The target is the archaeal large ribosomal subunit protein uL13.

Target sequence: MAVIDATDAPIGRLATRVAKRLLAGEEIHIVNAEKAIINGNKEEIRERYLKKRRIGGTKRKGPYFPRLPHMILKRTIRGMLPYQQPKGRKAYKRLRVYIGVPEELHDKEIERLQFKKSANYITLKELSEYLGVKW

Starting minibinder sequence: PSEKQMLLEEMKIQVEEMIDELNEMMNEVEEMLAEGLGDEETLQRIQFSIDDAITDLYDVITELEEEMQ

The two are predicted to dock like this:
């Protein structure tokens, strides 16, 4: 079992690293998902994610794209797995993603992967607020 | 379509409806978290359980589709 701190981690790059480890059989817990980031122009990112919530809605129930940081990150990782296959679904079930650090993980050693941080970015907390979530 | 294929297709439709219901429930939990209604850690665990259930229902769909071949 590994515990990874998502603070300042670009979700795409983090997701690639985590997906490889999940497929290798690791159980992975990601903490501080609200502090993960998306590099790039804030307005472009906000509009792109807002579209994800609208475009999925050809059915009456509409989009299944989440608004909360931990589920956004979990969904991004799912996109890196062969989820249409039983192997990918088994790997996906080895993943847990959290807002903050849950009590049962406070005494665990927490890993922090190194990533390049650009000058222009949005946190998952900020994105979540734009999507209508009050913090 | 054979009687077997019709029955399996009906089961698949029922499973797809279950997935839709679970996605609605996920949205309800998301709203509770957003409004601070309930224990945050408990609600996150509920979301994990719902997401796992949806994943397992896709396994059921895979097996139904294999039997229809």
């Amino acid at each position: 079992m590994a515990v990874i701190d998502a603070t300042d981690a670009p979700i795409g790059r983090l997701a690639t690293r985590v997906a490889k480890r999940l497929l290798a059989g690791e159980e992975i817990h990601i903490v501080n998902a609200e502090k993960a980031i998306i590099n790039g122009n804030k307005e472009e990112i906000r509009e792109r994610y807002l579209k994800k919530r609208r475009i999925g809605g050809t059915k009456r129930k509409g989009p299944y794209f989440p608004r909360l940081p931990h589920m956004i990150l979990k969904r991004t990782i799912r996109g890196m797995l062969p989820y249409q296959q039983p192997k990918g679904r088994k790997a996906y079930k080895r993943l847990r993603v959290y807002i903050g650090v849950p009590e049962e993980l406070h005494d665990k050693e927490i890993e922090r992967l190194q990533f390049k941080k650009s000058a222009n970015y949005i946190t998952l907390k900020e994105l979540s607020e734009y999507l209508g979530v009050k913090w | 379509p054979s009687e077997k294929q019709m029955l399996l297709e009906e089961m698949k439709i029922q499973v797809e409806e279950m997935i839709d219901e679970l996605n609605e429930m996920m949205n309800e939990v998301e709203e509770m978290l957003a409004e601070g209604l309930g224990d945050e850690e408990t609600l996150q665990r509920i979301q994990f359980s719902i997401d796992d259930a949806i994943t397992d229902l896709y396994d059921v769909i895979t097996e139904l589709e294999e039997e229809m071949q």

Every structure and binding outcome described here comes from computation, and none from experiment.

## Step 1: N23 and T55

Q: What does N23W/T55F, which puts an aromatic ring on each binder helix, do to the starting design?

A: Predicted binding is far weaker, so the starting design remains the incumbent, the best so far. Binder N23 only grazes target Y64, but T55 hydrogen-bonds to target Y83 and packs against Y83, R89 and K93. Phenylalanine lacks the hydroxyl and may crowd that spot, though the variant cannot be placed reliably and either mutation could be responsible.

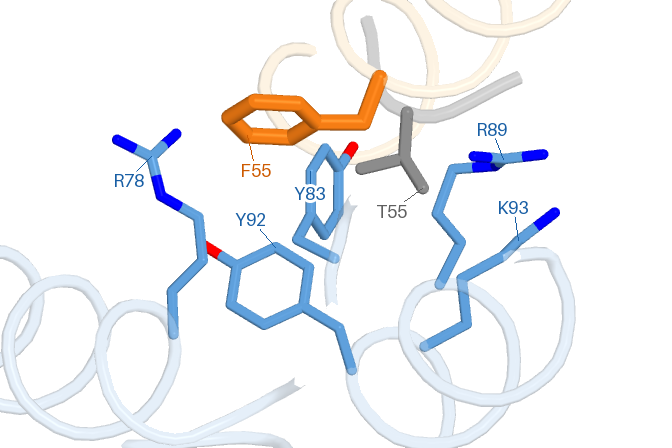
T55F beside target Y83, R89 and K93, with the old side chain gray, the new one orange and target residues blue. Here and below, any dashes link polar atoms that lie close in one sampled model; only those that persist from model to model count as bonds in the text.

## Step 2: D20, E40 and Y58

Q: How does D20E/E40P/Y58H compare with the incumbent?

A: It ranks about the same and is not kept. Histidine at binder position 58 lies against target Y83 and R89 as tyrosine does, suggesting that either ring can serve. The other mutations trade a faint contact with target I99 for one with K61, while binder E24 stops packing against that lysine.

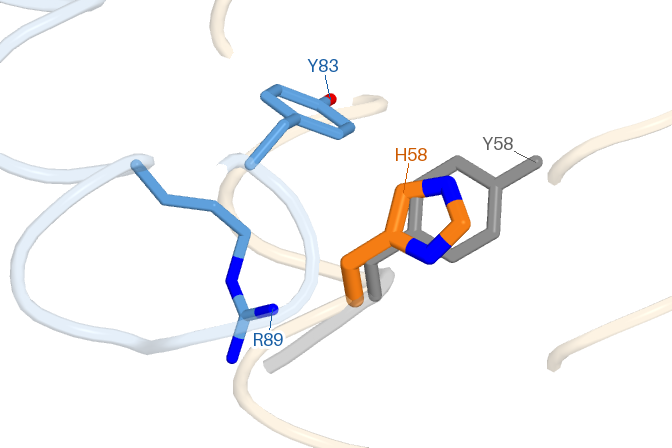
Y58H with target Y83 and R89.

## Step 3: D20 and I54

Q: What follows from adding two tryptophans with D20W/I54W?

A: The modelled interface deteriorates sharply. Binder D20, on the first helix, has no steady partner, and I54, on the second, only brushes target Y83. Little contact need not mean room for a large ring, but without a dependable pose the cause stays unclear.

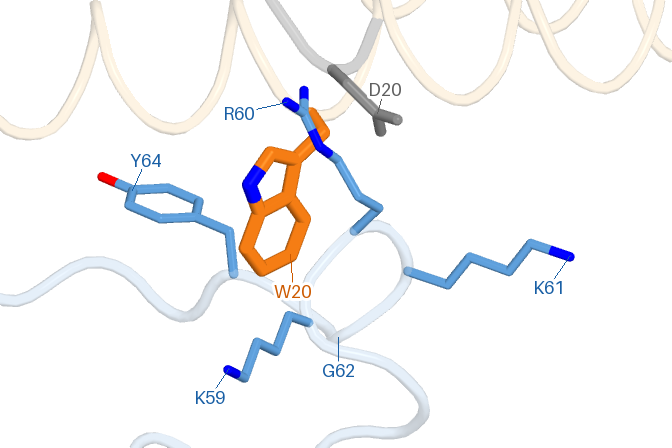
D20W near target R60, K61 and Y64.

## Step 4: A34, Q44 and T55

Q: Does predicted affinity rise or fall with A34W/Q44S/T55L?

A: It falls steeply. In the incumbent, binder A34 rests on target V133, while Q44 packs against target H70 and hydrogen-bonds to the I99 backbone. Serine may be too short for that bond, and leucine cannot reproduce the one from T55 to target Y83. No convincing complex emerges, and the three effects cannot be separated.

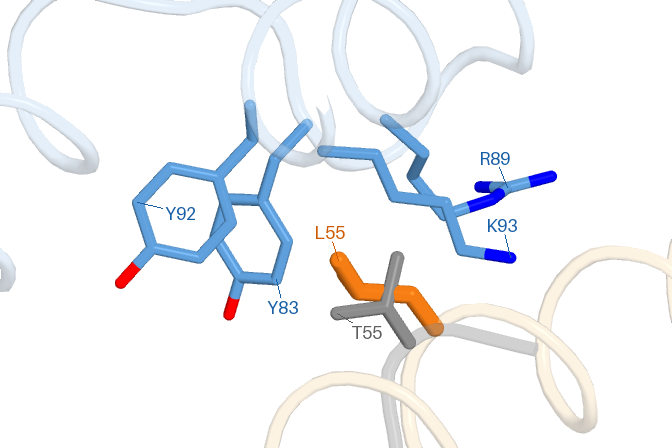
T55L among target Y83, R89, Y92 and K93.

## Step 5: D51

Q: How does the single mutation D51F, on the second helix, fare?

A: The variant is expected to be a much weaker binder. Binder D51 forms a salt bridge with target K74 and both hydrogen-bonds to and packs against target Y92. Phenylalanine can make neither polar interaction, which probably explains why the model finds no trustworthy placement.

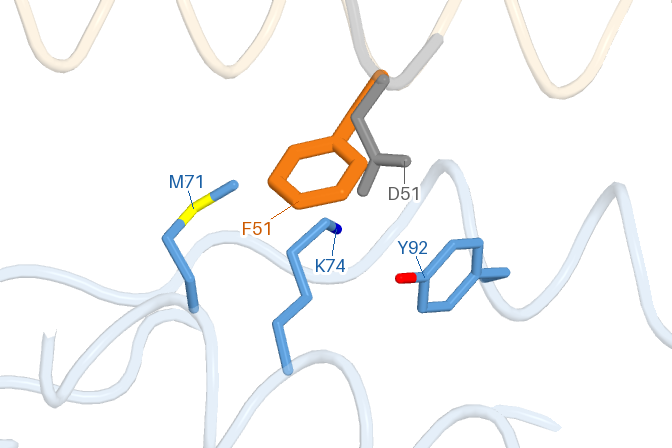
D51F with target M71, K74 and Y92.

## Step 6: I54

Q: What does I54W do on its own?

A: It ranks lower. A light touch on target Y83 gives way to an uncertain pose, perhaps because tryptophan is too bulky here. The drop is smaller than in step 3, hinting that D20W adds a cost in that pair.

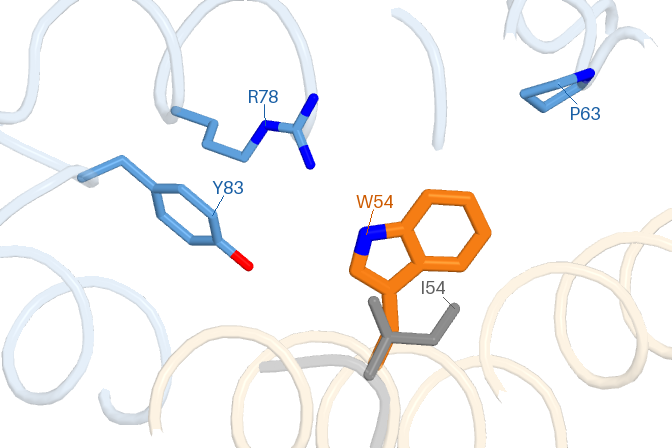
I54W near target P63, R78 and Y83.

## Step 7: E31, Q47 and D51

Q: Where does E31D/Q47H/D51K rank?

A: It ranks far lower, with no reliable pose. In the incumbent, binder E31 skims target R67 and Q47 hydrogen-bonds to target H70. The likeliest problem is D51K, which replaces the acidic partner of target K74 with another positive charge, although the other mutations may contribute.

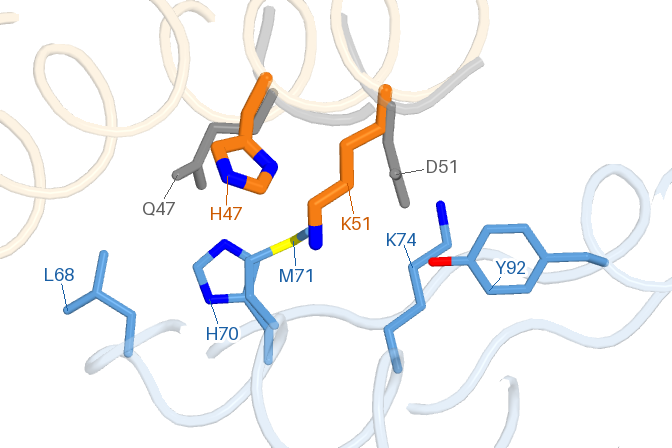
D51K and Q47H laid onto the earlier design's pose, with target H70, K74 and Y92.

## Step 8: A34, D51 and D59

Q: Is A34V/D51Y/D59E expected to be a stronger or weaker binder?

A: Predicted binding is much weaker, and the pose is unresolved. Valine enlarges the side chain facing target V133, and glutamate keeps the charge with which binder D59 pairs with target R89. Tyrosine removes the acid facing target K74, so position 51 is again the main suspect.

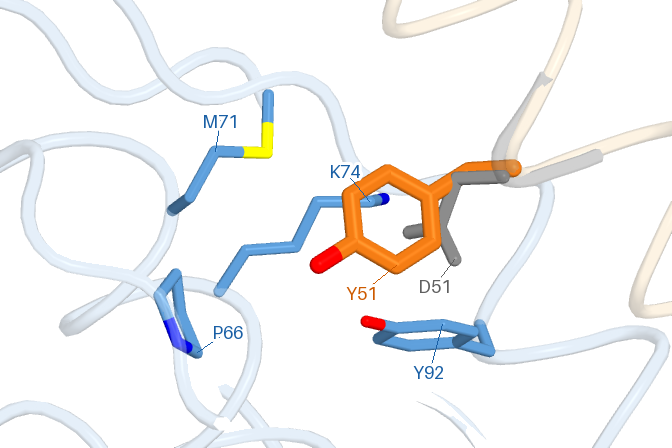
D51Y with target P66, M71, K74 and Y92.

## Step 9: M6 and Q47

Q: What effect does M6I/Q47M have?

A: Predicted affinity is essentially unchanged, and the incumbent stays. Binder position 6 has no steady contact in either form. M47 gives up the hydrogen bond to target H70 for nonpolar packing against L68 and M71, apparently a roughly even exchange. Binder E24 also loses its packing against target K61.

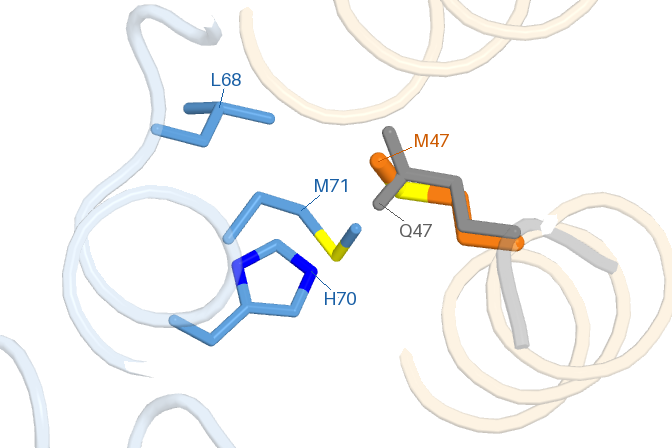
Q47M beside target L68, H70 and M71.

## Step 10: E30 and E31

Q: What happens when E30Y/E31W turns two first-helix acids into aromatics?

A: The modelled interface deteriorates badly. Binder E30 forms a salt bridge with target R67, hydrogen-bonds to its backbone and packs against R67 and L68, whereas E31 hardly reaches that arginine. Losing E30 is therefore the more plausible cause, though the variant's placement is too doubtful to confirm it.

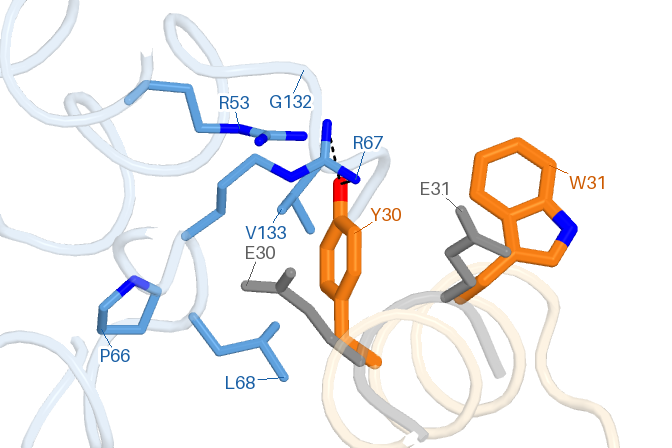
E30Y and E31W with target R53, R67, L68 and V133.

## Step 11: E24, A34 and T62

Q: How does the design respond to E24W/A34W/T62D?

A: Its rank holds roughly level, and the mutations are dropped. W24 exchanges a salt bridge with target K61 for packing against R60. W34 leaves target V133 for L68, S128, E129 and G132, and D62 turns a hydrogen bond to target R89 into a salt bridge.

Elsewhere, binder D20 and E21 pick up target K61 and R60 respectively, but binder E30 loses its salt bridge to target R67 and D59 its packing against target R89. Gains and losses seem to cancel. The result also makes A34W a less likely culprit in step 4.

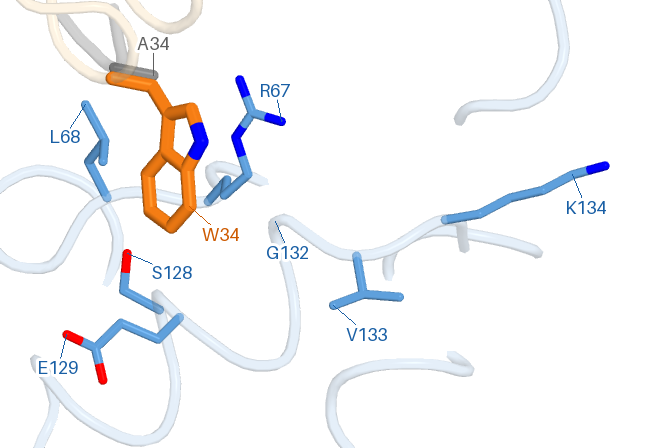
A34W among target L68, S128, E129, G132 and V133.

## Step 12: E31 and E41

Q: What comes of removing two acids with E31N/E41F?

A: Predicted binding is stronger, and this variant becomes the incumbent. N31 hydrogen-bonds to target R67, which glutamate only skims. Binder E41 bonds to the backbone of target E103 but sits near the like charge of E104, whereas F41 packs against target V101 and P102. Nonpolar contact and relief from repulsion plausibly outweigh the lost bond, but neither mutation is tested alone.

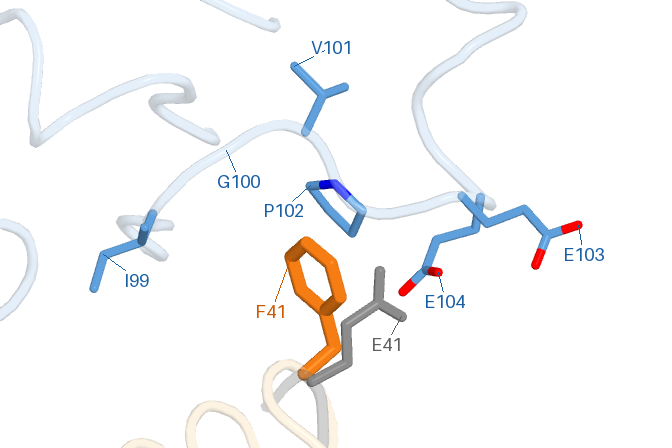
E41F beside target V101, P102, E103 and E104.

## Step 13: M11

Q: With E31N/E41F in place, what does M11K do?

A: Predicted affinity rises, and M11K joins the incumbent. Neither methionine nor lysine at this first-helix position has a steady contact with the target, so the contacts do not explain the gain.

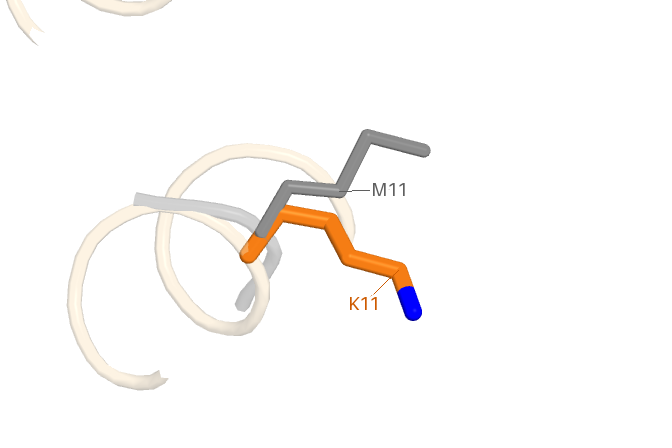
M11K, with no target residue close enough to be drawn.

## Step 14: E30 and L33

Q: How does E30F/L33M measure up against the incumbent?

A: It ranks far lower and cannot be positioned with confidence. In the incumbent, binder E30 lies against target P66, R67 and L68 and hydrogen-bonds to the backbone of the latter two, while L33 also packs against target L68. A phenylalanine side chain cannot make those bonds, which echoes step 10, though L33M may share the blame.

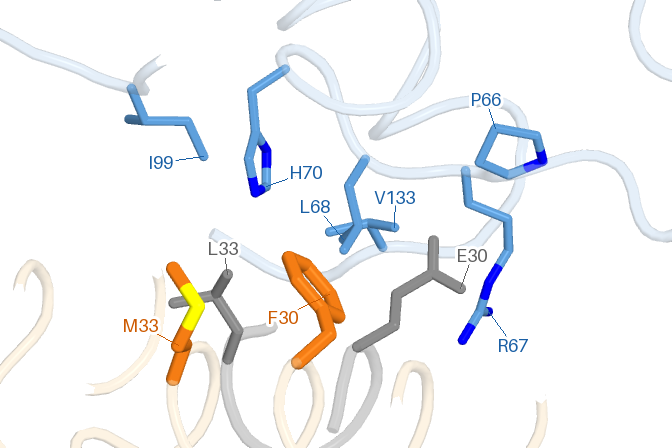
E30F and L33M with target P66, R67, L68 and I99.

## Step 15: E17, E30 and F48

Q: Which way does E17R/E30K/F48W move predicted affinity?

A: Predicted affinity falls a long way, leaving no credible pose. Binder E17 has no steady partner to lose. E30K would bring a positive charge next to target R67, and F48W enlarges a ring already lying on the target strand at R96, V97 and Y98. The charge reversal fits the other results at position 30, but crowding is also possible.

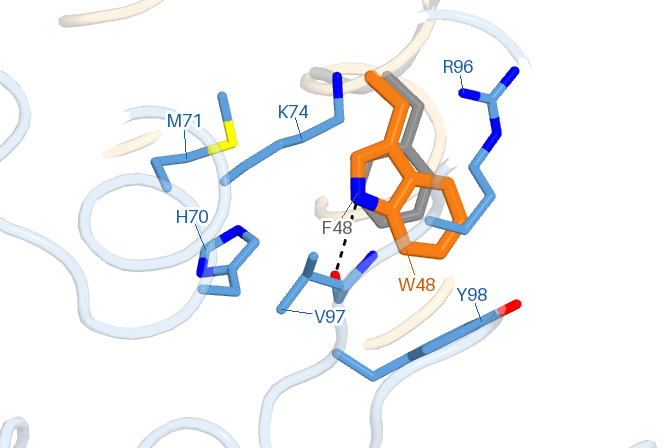
F48W near target R96, V97 and Y98.

## Step 16: E40, F48 and I54

Q: What is the result of E40R/F48V/I54V, all on the second helix?

A: The variant is expected to be a weaker binder. R40 gains a hydrogen bond to the backbone of target K134 and packs against W135, but V48 keeps only glancing contacts, and V54 still just brushes target Y83. Binder N23 also loses its packing against target Y64, and E30 its packing and backbone bond with target L68. Together these losses may outweigh what arginine adds.

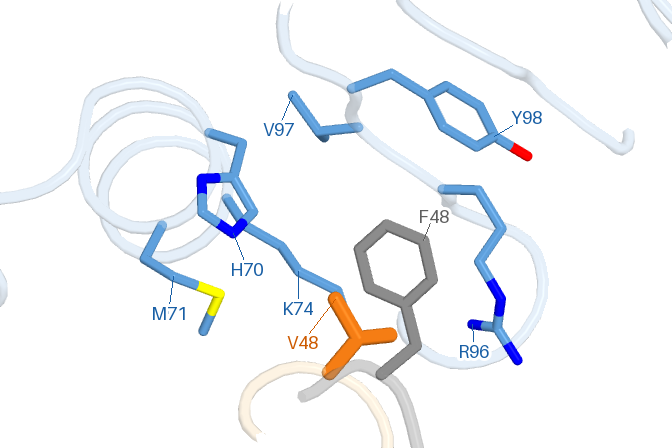
F48V with target H70, M71, K74 and R96.

## Step 17: D20, L33 and F48

Q: Where does D20S/L33F/F48A stand against the incumbent?

A: The modelled interface improves, and all three mutations are kept. F33 holds on to target L68 and also reaches I99, while S20 gives up packing against target R60 and A48 scarcely meets target R96. Binder Q47 gains packing against target M71, N23 shifts from target Y64 to P63, and E30 loses its bond to the target L68 backbone.

The wider nonpolar reach of F33 may drive the gain, or alanine may let the helices settle differently, but no variant isolates either. In this combination, at least, the ring at position 48 is dispensable.

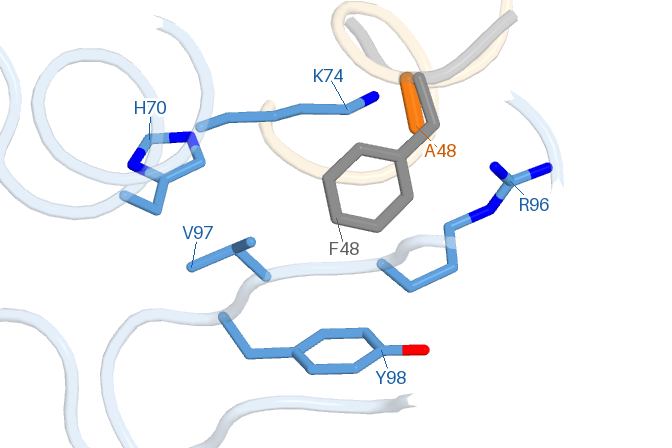
F48A near target H70, R96, V97 and Y98.

## The resulting design

The best design comes from step 17 and carries M11K/D20S/E31N/L33F/E41F/F48A. It ranks far higher than the start, and its interface is predicted with confidence.

Final sequence: PSEKQMLLEEKKIQVEEMISELNEMMNEVENMFAEGLGDEFTLQRIQASIDDAITDLYDVITELEEEMQ

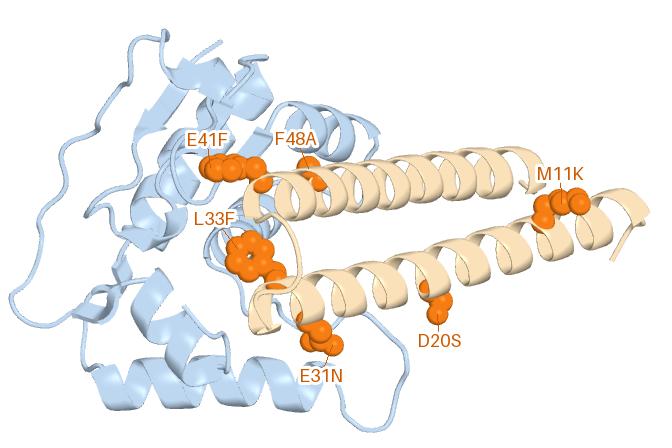
The whole final complex, with the target pale blue, the binder pale orange and side chains that differ from the start as orange spheres.

## What this target wants

The predictions favor acids facing the target's basic residues, above all binder E30 against target R53 and R67, and binder D51 against target K74. Every variant that replaces either ranks far lower, although only D51F is tested alone. Binder D52, D56 and D59 add salt bridges to target R96, K93 and R89 respectively.

Around these, the favored design uses neutral hydrogen-bonding side chains: N31 to target R67, Q44 to the target I99 backbone, Q47 to target H70, T55 to target Y83 and T62 to target R89. Aromatic rings appear to suit the spots where F33 meets target L68 and I99, F41 meets target V101 and P102, and Y58 meets target Y83 and R89. Position 48 can be small alongside F33 and S20, and K11 is favored for reasons the contacts do not reveal.

The predictions argue against aromatic or positive residues at binder positions 30 and 51, against tryptophan at 54 and, less certainly, against larger nonpolar replacements for T55.